The target is Carboxylesterase NP.

Target sequence: MTTVLTLPADGPVIASEADAIDVLGEAFGHGADLVAVPVERLDPEFFRLRSGLAGAITQKFAQYGVRLAVVGDVSRWTAEPGPVADWGRESNEGRHLRFVGDVAELGA

Starting binder: SKKKAKKKAEKILKKLKKLIKMLKNASEDEVDEIYDRLDDVMDDIDDLEEEGDEGYDEAKDLRRIAKKIKNIKKLLRPVEAQYDFVEDISNN

Predicted structure:
């Protein structure tokens, strides 16, 4: 059974490892195994692979044993063939990071 | 020393992970116990931070996590406790 913490779309932008740690603390307080983060809450640098932000955030989630899902339309970054689209597809084949259009897709 | 700081950080993380698992099914009495244990963990984190650079980054992460757990613990009580959570965010 997976307990999901769904963040509201309104709120501070998640732009750093410190922001990820704050979210993880919230997840732990609710007993959540998965955090659904609306795409609006993410700094656009998350989607620029060279920034290292996505790696840093997902590594913190992995370190503390909480899965991460990005909810919403990410096609502005993944529609064109290339490294970002490949990354999105490969992430969805794994377990640590998922991209879904709607929180309903996280149901098992 | 670096070894001492790392060992303290691992011990604190283990305590936090145990408290986290307890929160999934915490009763009202167990929530109060978790709160008391979190205060002990905060003291351990303060000690780790005094190790200087060797423990500073890990202490920072652990402190933020422990603070969030304490704030969300208030929200597991009656509806009135949720306003305390929102108020804490506004004051930060």
């Amino acid at each position: 059974m997976t307990t999901v913490l769904t963040l509201p779309a309104d709120g501070p932008v998640i732009a750093s490892e410190a922001d990820a740690i704050d979210v993880l603390g919230e997840a732990f307080g609710h007993g959540a195994d998965l955090v659904a983060v609306p795409v609006e809450r993410l700094d656009p640098e998350f989607f620029r692979l060279r920034s290292g932000l996505a790696g840093a955030i997902t590594q913190k989630f992995a370190q503390y044993g909480v899965r991460l899902a990005v909810v919403g339309d990410v096609s502005r970054w993944t529609a064109e063939p290339g490294p970002v689209a490949d990354w999105g597809r490969e992430s969805n084949e794994g377990r640590h990071l998922r991209f879904v259009g709607d929180v309903a897709e996280l149901g098992a | 020393s670096k070894k001492k700081a790392k060992k303290k950080a691992e011990k604190i993380l283990k305590k936090l992970k145990k408290l986290i698992k307890m929160l999934k099914n915490a009763s009202e009495d167990e929530v109060d116990e978790i709160y008391d244990r979190l205060d002990d963990v905060m003291d351990d984190i303060d000690d780790l931070e005094e190790e200087g650079d060797e423990g500073y980054d890990e202490a920072k992460d652990l402190r933020r996590i422990a603070k969030k757990i304490k704030n969300i613990k208030k929200l597991l009580r009656p509806v009135e406790a949720q306003y305390d959570f929102v108020e804490d965010i506004s004051n930060n």

All structures and binding effects described here are predicted by computation, not measured.

Trial 1: What does Lys68→Glu do in the binder's third helix?

Prediction: It underperforms in silico, so the starting design remains the running best. Lys68 rests against target Asp22 and Gly25, whereas the mutant cannot be placed reliably. Repulsion between glutamate and Asp22 is a plausible cause.

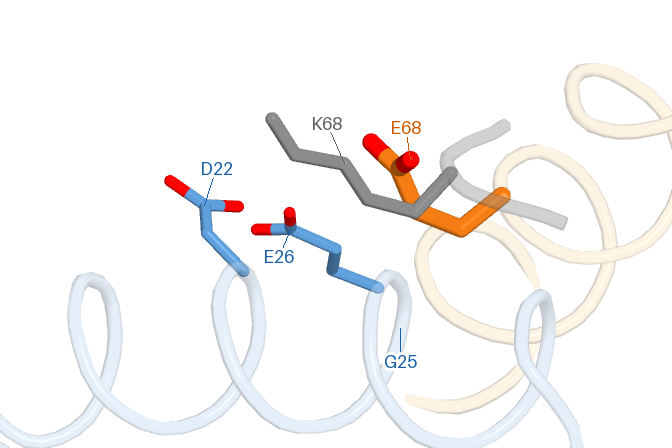
Lys68→Glu, with the old side chain gray, the new one orange, and target Asp22, Gly25 and Glu26 blue. Only one of the repeated predictions is pictured each time, with dashes for its possible hydrogen bonds; a bond that most other predictions lack is treated as absent in the text.

Trial 2: How does Lys24→Glu fare in the first helix?

Prediction: Predicted affinity is higher, and the mutation is kept. Lys24 forms a salt bridge with target Asp33, while Glu24 only grazes target Gly31. These contacts do not explain the gain.

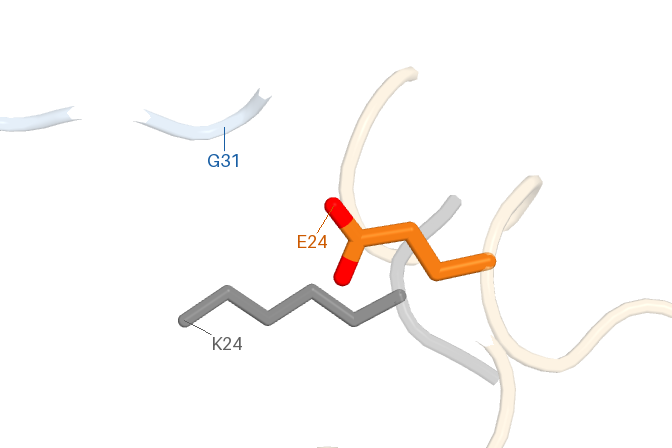
Lys24→Glu near target Gly31, with the old binder laid onto the new pose.

Trial 3: What about Ile65→Phe in the third helix?

Prediction: The mutation is predicted to be tolerated, with no clear gain, and is not kept. Phenylalanine retains isoleucine's contacts with target Ile21, Gly25, Phe28 and Tyr64 and adds Leu24. However, the binder shifts, parting its Ile69 from target Phe28 and its Ile72 from target Glu26, which may cancel any benefit.

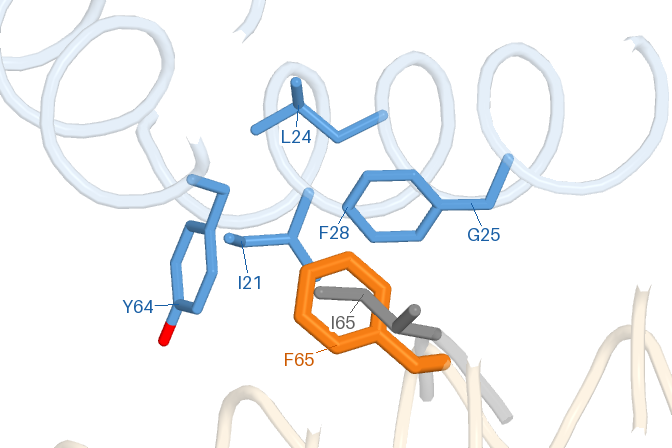
Ile65→Phe among target Ile21, Leu24, Gly25, Phe28 and Tyr64.

Trial 4: What comes of Leu13→Ile in the first helix?

Prediction: It outperforms the running best by a wide margin in silico and is carried forward. Isoleucine keeps leucine's contacts with target Phe28 and Tyr64 and also reaches Gln63. Elsewhere, binder Leu16 meets target Phe28, binder Lys17 hydrogen-bonds to the backbone of target Gly65, and binder Glu58 pairs with target Lys60, though binder Asp61 loses its hydrogen bond to target Tyr64. Branching closer to the backbone may let the helix sit more snugly against the aromatic rings.

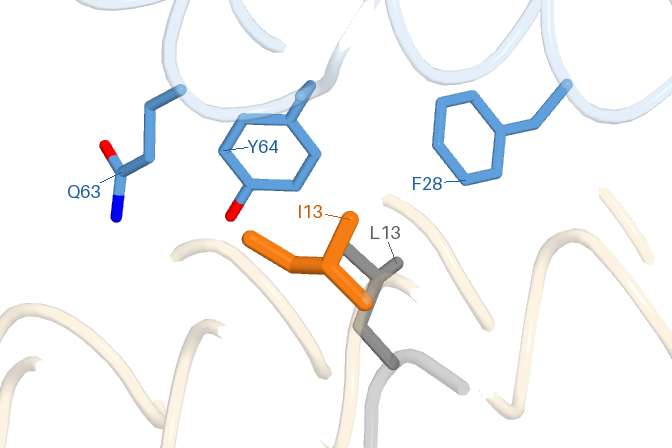
Leu13→Ile beside target Phe28, Gln63 and Tyr64.

Trial 5: How does Lys17→Arg play out, one helical turn along?

Prediction: Predicted affinity is essentially unchanged, so lysine stays. Both side chains touch target Phe28 and hydrogen-bond to the backbone at Tyr64 and Gly65. Arginine adds a hydrogen bond to the backbone of target Ala32 and a salt bridge with Asp33, but the cost of pulling these polar groups from water may offset them.

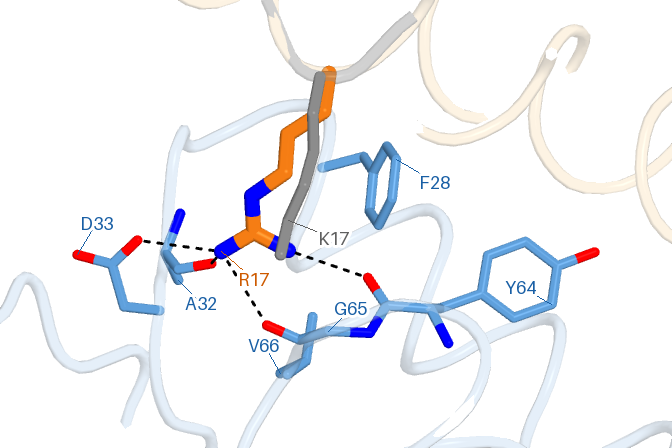
Lys17→Arg with target Phe28, Ala32, Asp33, Tyr64 and Gly65.

Trial 6: What is the effect of Ile20→Val/Glu58→Leu/Val79→Ser?

Prediction: The combination is predicted to be advantageous and becomes the running best. Val20 brushes target Gly29 and Gly31 as well as Phe28. Position 58 trades a salt bridge with target Lys60 and a hydrogen bond to Gln63 for packing against Gln63, while loop position 79 makes no lasting contact. As the binder shifts, its Asp61 regains the hydrogen bond to target Tyr64 and its Lys68 pairs with target Glu26, though some packing by binder Ile13 and Ile65 is lost. No single mutation can be credited.

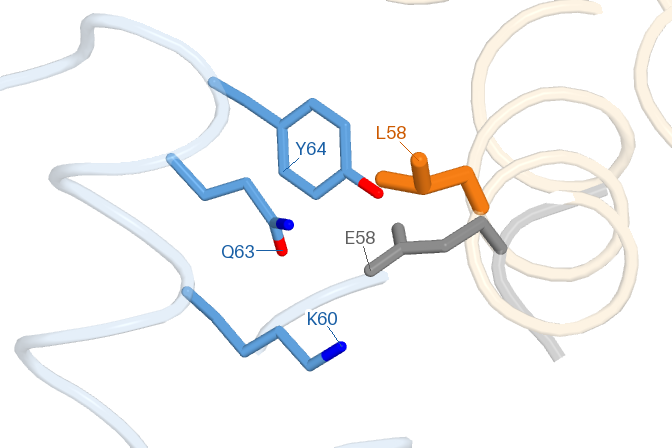
Glu58→Leu near target Lys60, Gln63 and Tyr64.

Trial 7: Where does Ile65→Trp/Lys68→Tyr/Asn91→Met lead?

Prediction: Predicted affinity is far lower, and the set is dropped. No dependable pose emerges. Tryptophan may be too bulky for Ile65's place against target Gly25, Phe28 and Tyr64, and tyrosine cannot reproduce Lys68's salt bridge with target Glu26. Binder Asn91 has no regular contact to lose.

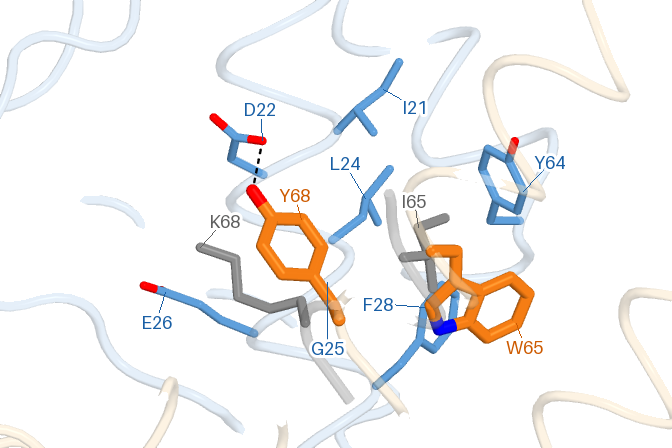
Ile65→Trp/Lys68→Tyr with target Asp22, Gly25, Glu26, Phe28 and Tyr64.

Trial 8: How does Lys68→Asp/Ile72→His/Ile89→Gln compare?

Prediction: It badly underperforms the running best in silico and is discarded. Asp68 gives up the salt bridge with target Glu26 and brings a negative charge close to target Asp22, a likely penalty. In the shifted pose, His72 hydrogen-bonds to the backbone of target Gly29 but lacks isoleucine's packing against Glu26 and His30. Binder position 89 stays off the interface.

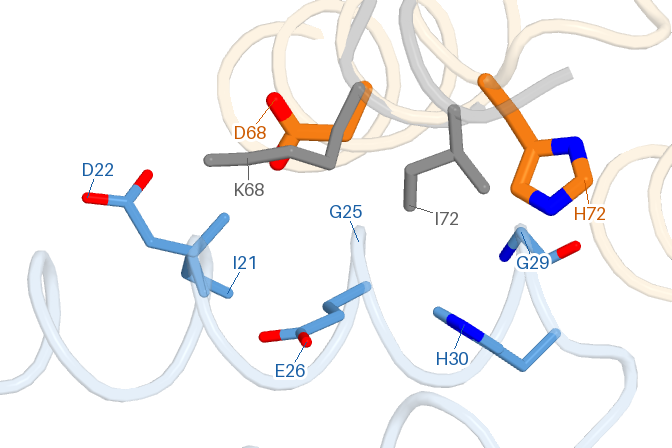
Lys68→Asp/Ile72→His along target Asp22, Gly25, Glu26, Gly29 and His30.

Trial 9: What happens with Ile65→Ser/Lys68→Tyr/Asn91→Val?

Prediction: The set is predicted to be severely damaging and is not kept. The binding pose becomes uncertain. Small, polar serine probably cannot replace Ile65 against the target's aromatic rings, and the positive charge at binder position 68 is gone too, so the blame cannot be divided.

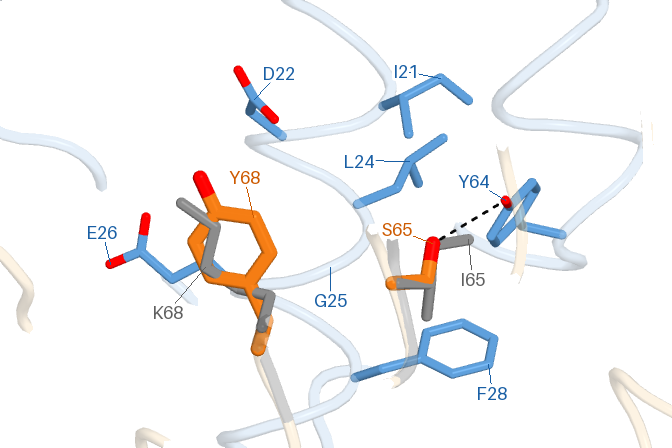
Ile65→Ser/Lys68→Tyr with target Asp22, Gly25, Glu26, Phe28 and Tyr64.

Trial 10: What does Ile69→Tyr/Asp88→Phe/Asn91→Ile do?

Prediction: The running best stands, as predicted affinity is much lower. Ile69 leans on target Phe28, whereas Tyr69 hydrogen-bonds to the backbone of target Gly25. The binder moves, gaining some contacts but separating its Lys17, Ile65 and Lys68 from target Gly65, Tyr64 and Gly25, respectively. Tyrosine's bulk is a likely cause, though the other mutations, both off the interface, could contribute.

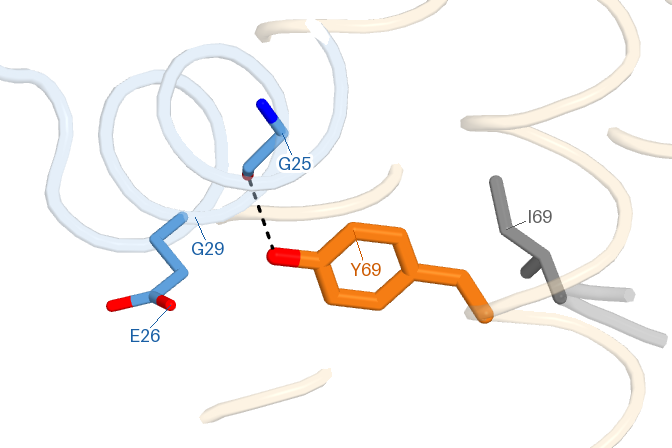
Ile69→Tyr near target Gly25, Glu26 and Gly29, with the old binder laid onto the new pose.

Trial 11: How about Asp61→Phe in the third helix?

Prediction: This mutation is predicted to be highly damaging and is rejected. Asp61 lies against target Ile21 and Tyr64, forms a salt bridge with Lys60 and hydrogen-bonds to Tyr64. Phenylalanine can make neither polar bond, which may be why no convincing pose appears.

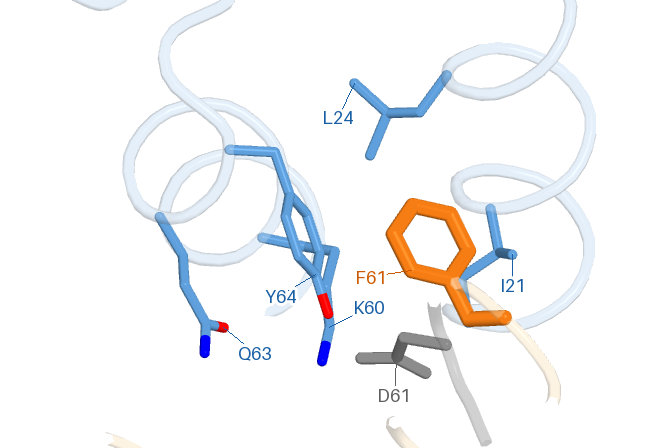
Asp61→Phe among target Ile21, Leu24, Lys60, Gln63 and Tyr64.

Trial 12: And Asp61→Gly?

Prediction: It falls far short of the running best in silico, so aspartate stays. Glycine only skims target Ile21 and Tyr64. The pose shifts, and binder Asp57 pairs with target Lys60 but also nears the like-charged target Glu17. Since removing the side chain hurts too, aspartate's own interactions probably matter.

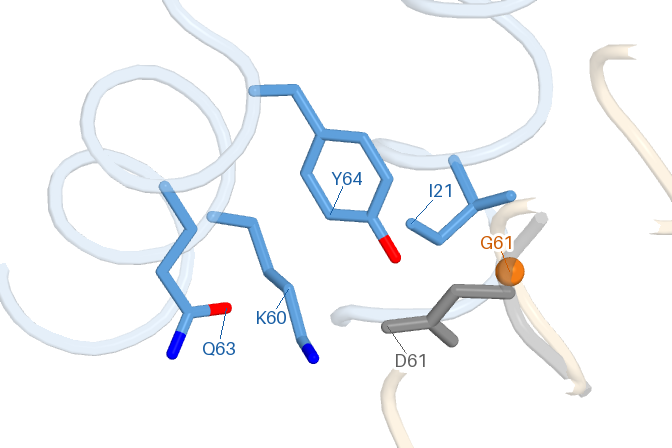
Asp61→Gly beside target Ile21, Lys60, Gln63 and Tyr64.

Trial 13: What follows from Ile13→Val/Leu58→Val/Asp61→Trp?

Prediction: Predicted affinity is far lower, and nothing is carried forward. The variant has no trustworthy pose. The valines shorten side chains that touch target Phe28, Tyr64 and Gln63, and tryptophan removes the charge facing target Lys60. Any of these could contribute.

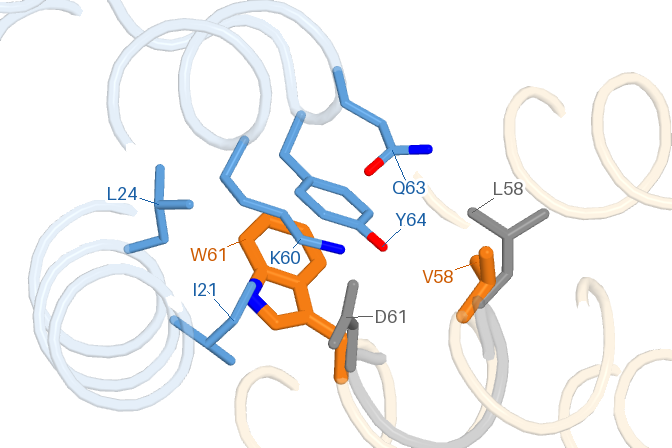
Leu58→Val/Asp61→Trp near target Lys60, Gln63 and Tyr64, with the variant laid onto the earlier pose.

Trial 14: How does Lys17→Met/Arg64→Tyr/Ile65→Gln fare?

Prediction: It underperforms heavily in silico and is set aside. Its placement is unresolved. Methionine cannot make Lys17's hydrogen bonds to the target backbone, tyrosine cannot make Arg64's salt bridge with target Asp22, and glutamine puts a polar group where Ile65 packs. These losses may compound.

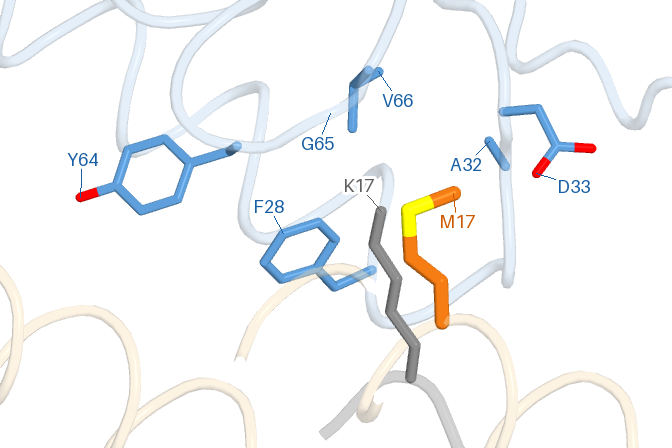
Lys17→Met with target Phe28, Ala32, Asp33, Tyr64 and Gly65.

Trial 15: What comes of Ile72→Tyr/Ser90→Ile/Asn92→Gln?

Prediction: Predicted affinity is lower, leaving the running best in place. Tyr72 keeps contact with target Gly29 and His30 and adds a hydrogen bond to His30. But it no longer touches target Glu26, which also loses its salt bridge with binder Lys68, perhaps outweighing the new bond. Binder positions 90 and 92 make no sustained contact.

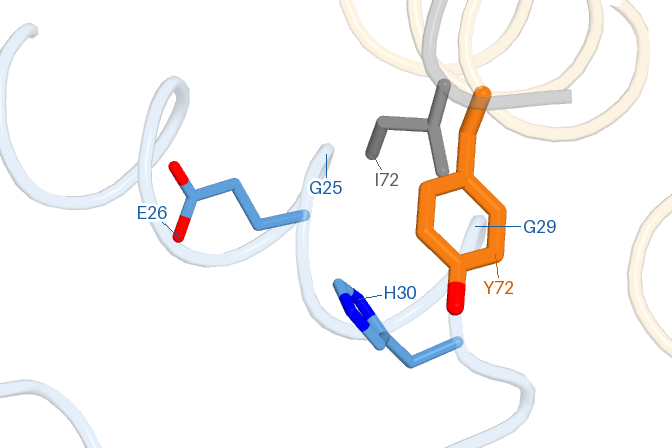
Ile72→Tyr beside target Gly25, Glu26, Gly29 and His30.

Trial 16: What is the effect of Asp61→Pro?

Prediction: Proline is predicted to be very damaging and is not adopted. No reliable complex emerges. Proline lacks aspartate's means of bonding to target Lys60 and Tyr64, and it may also distort the helix.

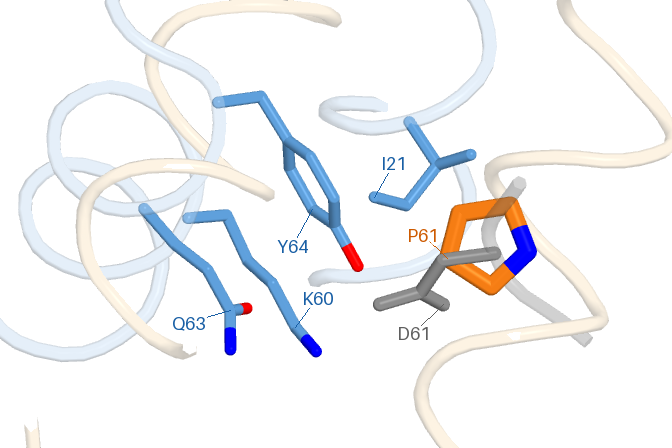
Asp61→Pro near target Ile21, Lys60 and Tyr64, with the variant laid onto the earlier pose.

Trial 17: How does Leu58→Phe/Asp61→Ile/Phe85→Asp compare?

Prediction: It greatly underperforms in silico and is dropped. The pose is again in doubt. Losing Asp61's polar bonds is a likely cause, although a larger ring beside target Gln63, or a new charge off the interface at binder position 85, could also matter.

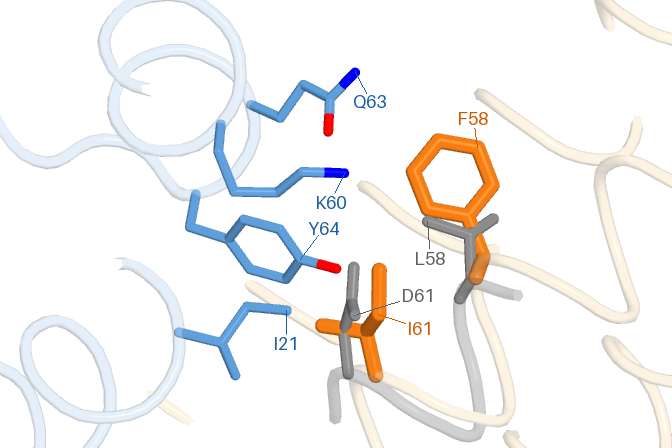
Leu58→Phe/Asp61→Ile with target Ile21, Lys60, Gln63 and Tyr64.

The overall best is the design from trial 6, carrying Leu13→Ile/Ile20→Val/Lys24→Glu/Glu58→Leu/Val79→Ser. Its predicted affinity is far higher than the starting design's, and its interface is modelled with confidence.

Final binder: SKKKAKKKAEKIIKKLKKLVKMLENASEDEVDEIYDRLDDVMDDIDDLEEEGDEGYDLAKDLRRIAKKIKNIKKLLRPSEAQYDFVEDISNN

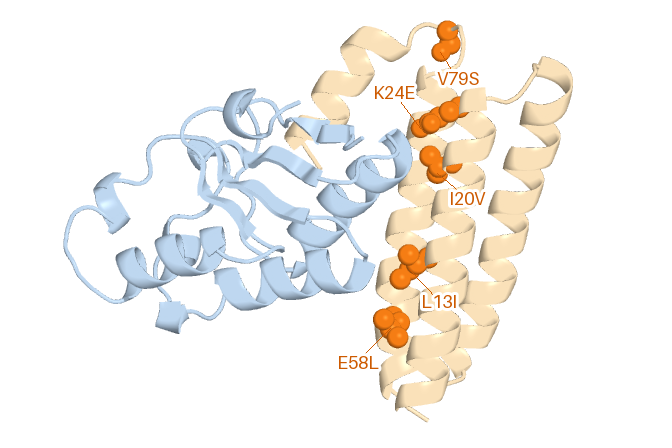
The final complex, with the target pale blue, the binder pale orange and side chains that differ from the start as orange spheres.

The predictions favor a binder that covers target Phe28, Tyr64 and the flat helical face at Gly25 and Gly29 with medium-sized hydrophobic side chains: Ile13, Leu16, Leu62, Ile65, Ile69 and Ile72. Shape seems to count for more than size, since isoleucine is strongly preferred to leucine at position 13, while phenylalanine at 65 is merely tolerated.

Around that patch, they favor matched polar partners: binder Asp61 for target Lys60 and Tyr64, binder Arg64 and Lys68 for target Asp22 and Glu26, and lysine or arginine at binder position 17 for the target backbone. Binder Glu24 is favored for unclear reasons, and Val20, Leu58 and Ser79 are supported only as a set.

The predictions argue most clearly against replacing binder Asp61 or making position 68 acidic. They also disfavor tryptophan or polar residues at 65, tyrosine at 68 or 69, and histidine or tyrosine at 72, though that evidence comes only from combined mutations.